# Side chains at a nanobody interface with a nucleotidyl transferase domain

The target, a bacterial polymerase nucleotidyl transferase domain-containing protein: MQRSVEEYKERIQNNDYTLFMKQAIIRKLNDFFALQPIEKAWIFGSYSRGEETRKSDMDILVRFDHNANITLFKYAGMVNTLQELLHKKIDLVEEGQLKDFAGESADTDKILIYERRT

The starting nanobody: QVQLVESGGGLVQAGGSLRLSCTASGRPFDIDVIAWFRQAPGKERDRVSAIIWDADFPWYHDSVKGRFTISRDNAKNTVYLQMNSLKPEDTAVYYCAAELLGAPESDPGPDYWGQGTQVTVSS

The site centres on a helical stretch of the target running through Y17, F20, M21, I25 and K28, flanked by loops bearing R54 and H87. Residues are numbered sequentially along each chain, not by an antibody scheme. All structures and effects described here are computed, and real binding may differ. Each design is compared with the parent sequence, the best design up to that point.

## The helical face

The first design, W59I, is predicted to be a large regression from the parent sequence. In the binder's CDR2, W59 lies against target Y17 and F20 and hydrogen bonds to target D16. Isoleucine has neither the broad ring nor its hydrogen bond donor, which may be why the variant finds no reliable placement.

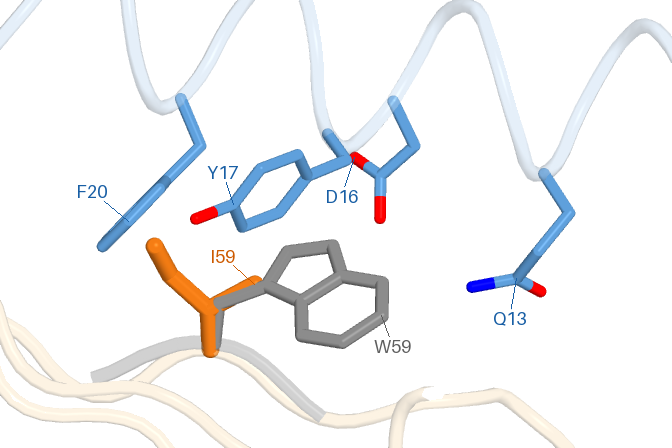
W59I laid onto the parent pose, with the old side chain gray, the new one orange, and target Q13, D16, Y17 and F20 blue. Only one of the repeated predictions is pictured each time, with dashes for its possible hydrogen bonds; the text follows the consensus of the predictions, so the two can differ.

The L101R variant, modelled with the target, is seemingly a weaker binder. L101 in CDR3 rests on target A24, I25 and K28. With arginine the pose becomes uncertain, plausibly because a positive charge suits neither the nonpolar patch nor the neighbouring lysine.

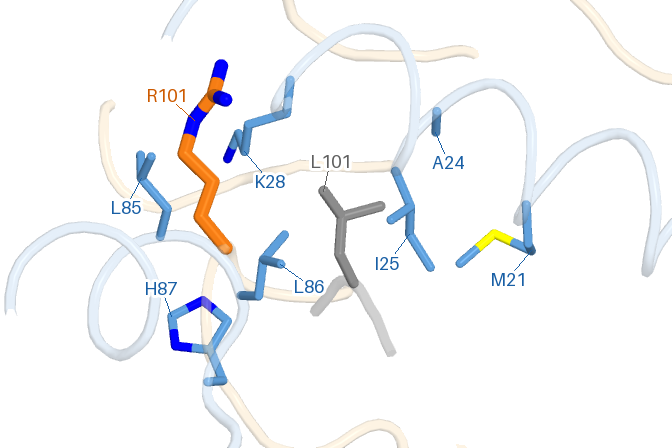
L101R laid onto the parent pose, near target A24, I25 and K28.

## CDR3, CDR2 and the target loops

The complex bearing L100T is likely about as tight as the parent's. Threonine touches target H87 just as leucine does. Elsewhere, binder D107 gains a salt bridge to target R54, while binder W59 loses its hydrogen bond to target D16.

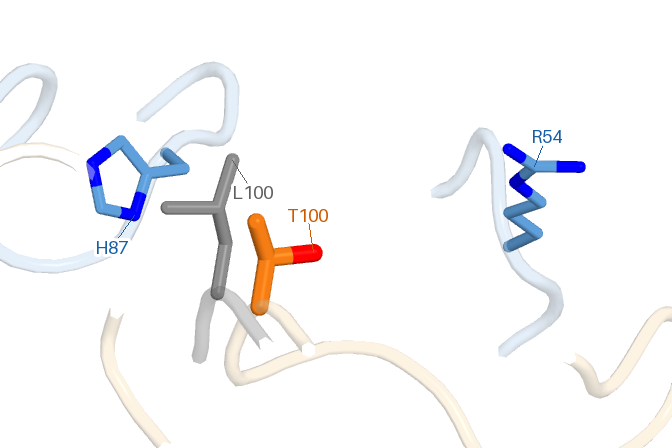
L100T with target R54 and H87.

With G109S, affinity will probably stay put. This CDR3 glycine only grazes target R54, and serine makes no lasting contact, so little is at stake.

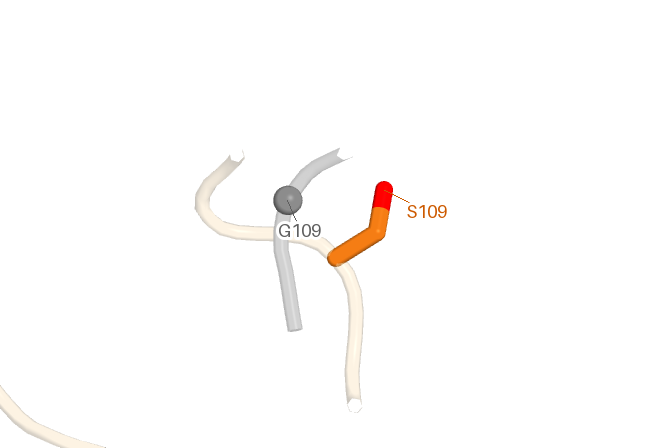
G109S, with no target residue close enough to be drawn.

Back in CDR2, W59V is a large predicted step down. Like isoleucine, valine leaves the binder without a dependable pose. Both results suggest that a branched aliphatic side chain cannot substitute for the indole against target D16, Y17 and F20.

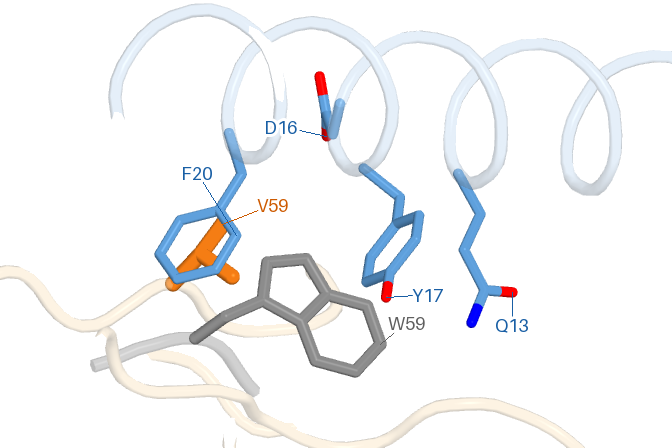
W59V with target Q13, D16, Y17 and F20.

The modelled G109I variant appears no different as a binder. Isoleucine merely brushes target R54, as glycine does, and new contacts elsewhere in CDR3 bring no net benefit.

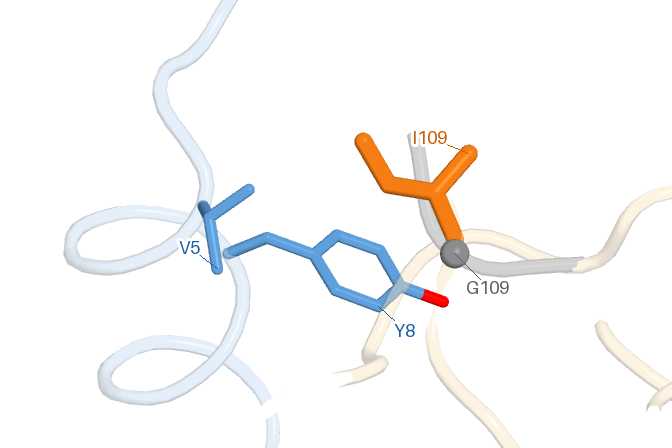
G109I with target V5 and Y8, the old binder laid onto the new pose.

The complex bearing G102L is likely tighter than the parent's. Glycine at this CDR3 position hardly reaches target I25, Y47 and K88. Leucine settles against all three, and against target M58 and L86 too, apparently filling a largely hydrophobic recess. Binder D54 also gains a salt bridge to target K28. This design becomes the parent sequence.

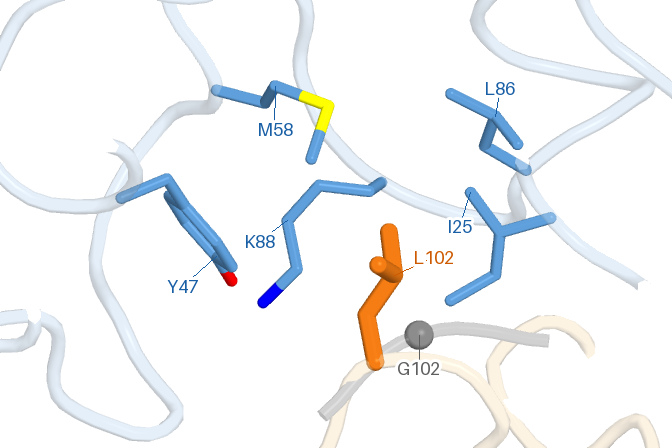
G102L with target I25, Y47, M58, L86 and K88.

With P58T, E99D and G109D together, affinity will probably increase. Binder residue 58, in CDR2, stays at the fringe of target F20. In CDR3, residue 99 trades a hydrogen bond and packing with target Y17 for a salt bridge to target R54, and D109 makes a backbone hydrogen bond with the same arginine. More acidic groups around R54 could explain the gain, but no replacement can be credited alone. All three are carried forward.

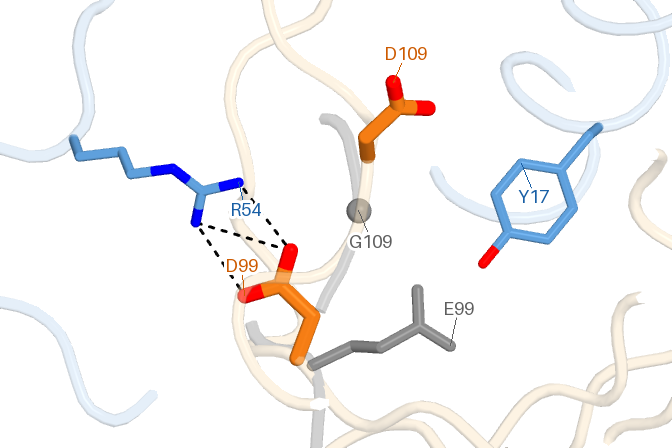
E99D and G109D with target Y17 and R54.

D107G is a predicted regression. In the parent, binder D107 holds target R54 through a salt bridge and a backbone hydrogen bond, whereas glycine scarcely touches it. The pose shifts and binder D99 loses its own bridge to R54, suggesting that D107 helps hold CDR3 around the arginine.

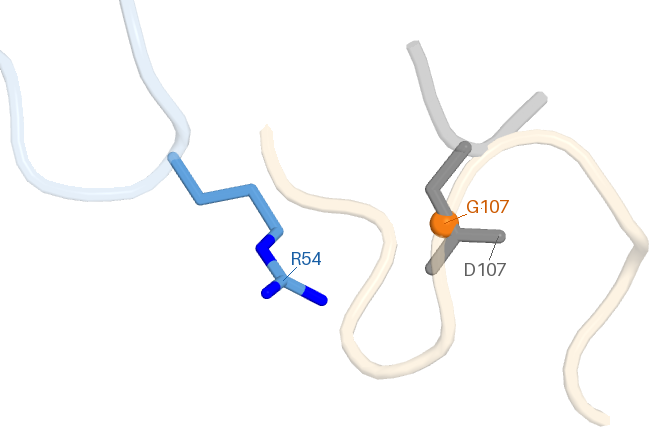
D107G with target R54, the old binder laid onto the new pose.

## CDR1 and CDR2 near target K28 and H87

The D30E variant is seemingly a stronger binder in the model. D30 in CDR1 has no persistent target contact, and the longer glutamate only just reaches target H87. So faint a contact does not account for the gain. The replacement joins the parent sequence.

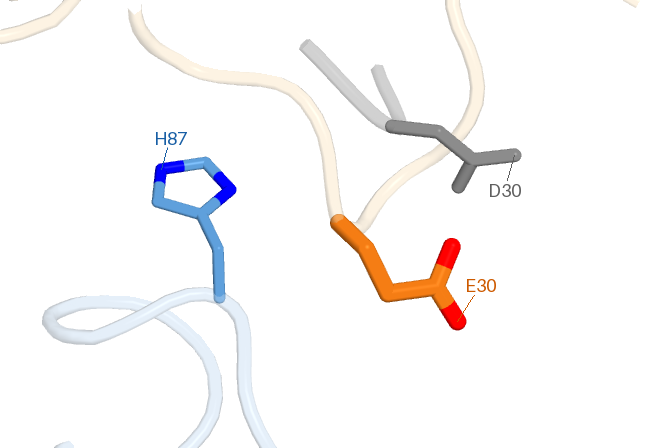
D30E with target H87, the old binder laid onto the new pose.

The complex bearing A55S is likely much looser. A55 in CDR2 lightly touches target K28, and serine loses even that. Binder F29 also leaves target E84, and binder D54 loses its hydrogen bond to target H87. The hydroxyl may disturb the local arrangement, but the contacts at position 55 do not explain so large an effect.

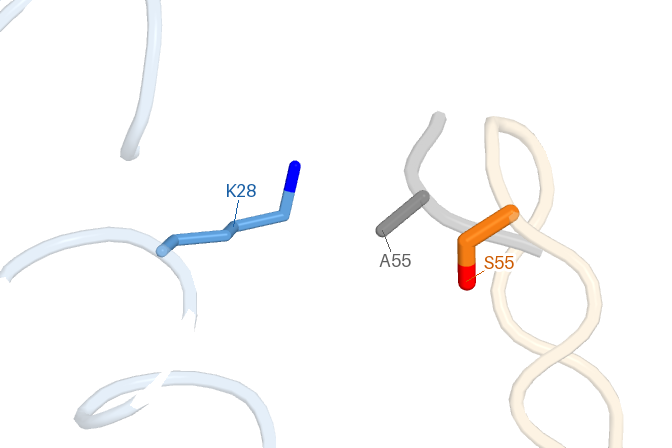
A55S with target K28.

## Across the three binder loops

With F29S, F57E and D107G, affinity will probably decrease. In CDR1, F29 lies against target E84 and H87, while serine retains only a trace of contact with H87. In CDR2, E57 gains a salt bridge to target R27 but gives up the phenylalanine's contact with target F20. G107 again releases target R54, and the pose shifts. Since D107G is unfavourable alone, the effects of the other two replacements remain unresolved.

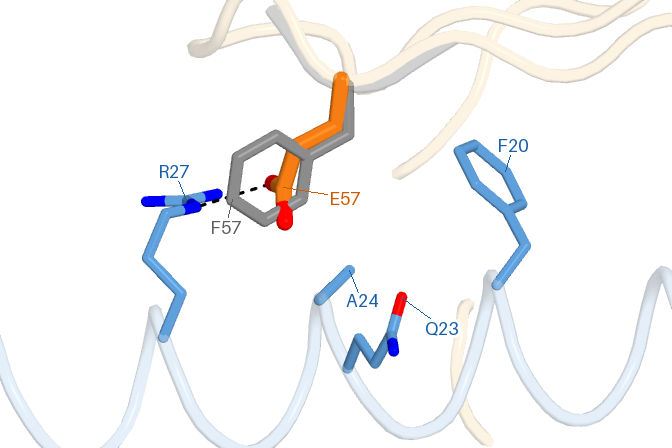
F57E with target F20, Q23, A24 and R27, the old binder laid onto the new pose.

The CDR3 combination L100T, A103G and P104A is a large predicted setback. Binder residue 100 moves from target R54 to H87, and residue 103 remains marginal. P104 fits against target E52, T53 and R54, whereas alanine keeps only a glancing contact with R54. Losing proline's rigidity while adding a glycine may loosen the loop, though the three effects cannot be separated. L100T was neutral alone, but in an earlier parent.

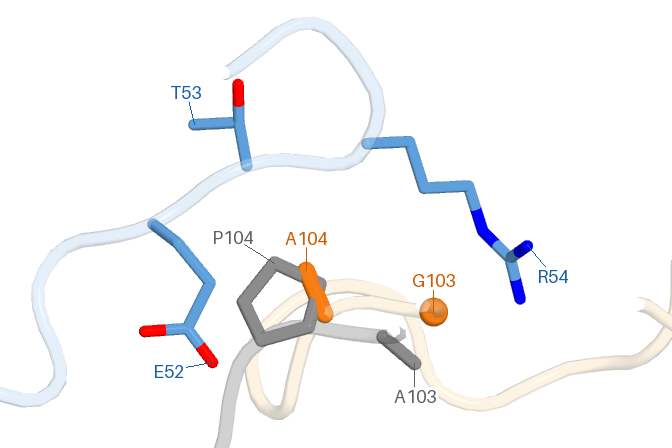
P104A and A103G with target E52, T53 and R54.

The modelled V33A variant appears to bind more weakly. V33 in CDR1 skims target Y17 and M21, and alanine skims only M21. Binder F29 loses its packing on target E84 and H87, and binder I52 leaves target M21, so valine may act by supporting its neighbours.

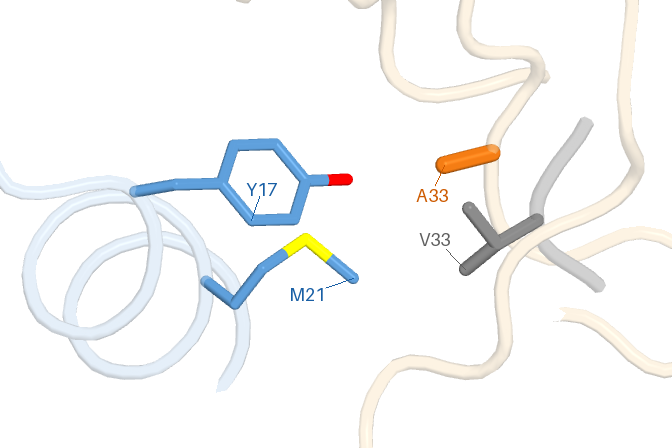
V33A with target Y17 and M21.

The complex bearing F57E, E105L and D107G is likely looser than the parent's. Binder E57 again pairs with target R27, this time keeping contact with F20. In CDR3, L105 trades a salt bridge to target K22 for packing along T18, M21 and K22, while G107 has no stable contact. The new interactions do not rescue D107G, but their individual value is unknown.

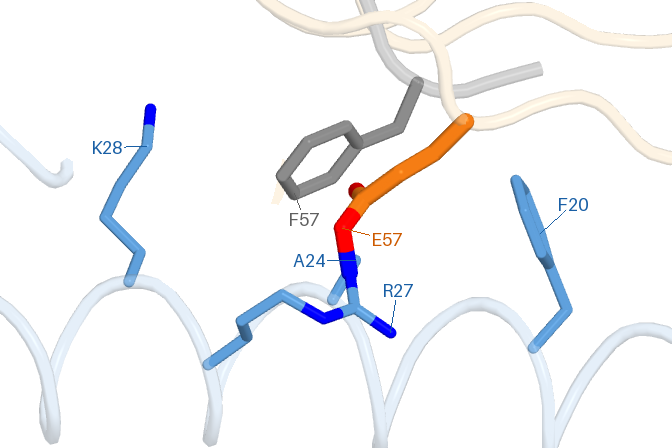
F57E with target F20, A24, R27 and K28.

## What the target asks of a binder

The best design overall carries D30E, P58T, E99D, G102L and G109D: QVQLVESGGGLVQAGGSLRLSCTASGRPFEIDVIAWFRQAPGKERDRVSAIIWDADFTWYHDSVKGRFTISRDNAKNTVYLQMNSLKPEDTAVYYCAADLLLAPESDPDPDYWGQGTQVTVSS

It is predicted to bind far better than the starting nanobody, although its modelled interface is only moderately certain.

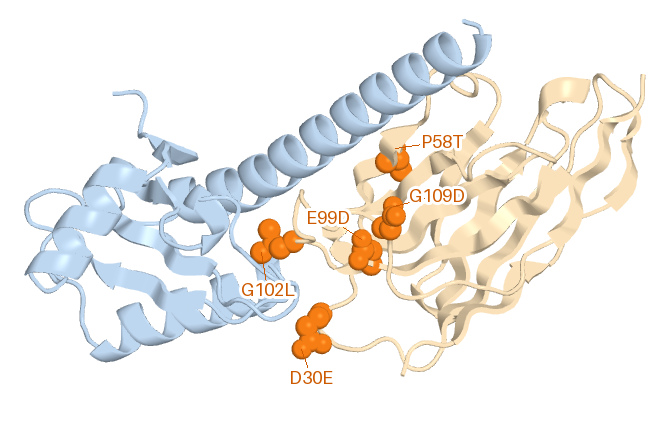
The final complex, with the target pale blue, the binder pale orange, and side chains that differ from the start as orange spheres.

The predictions favour tryptophan at binder position 59, covering target Y17 and F20 and bonding to D16. They favour leucines at 101 and 102, the first against target I25 and K28, the second reaching between target I25, Y47, M58 and L86. Around target R54 they favour acidic residues: D107 has the most direct support, with D99, D109 and D111 completing the cluster.

Binder F29 against target H87, F57 against F20 and P104 against the E52–R54 loop also contribute contacts, though none is tested alone. Glutamate is preferred to aspartate at binder position 30, for unclear reasons.

The predictions argue against isoleucine or valine at binder position 59, arginine at 101 and glycine at 107. They also favour keeping V33 and A55, whose sparse contacts understate the computed cost of replacing them with alanine and serine, respectively.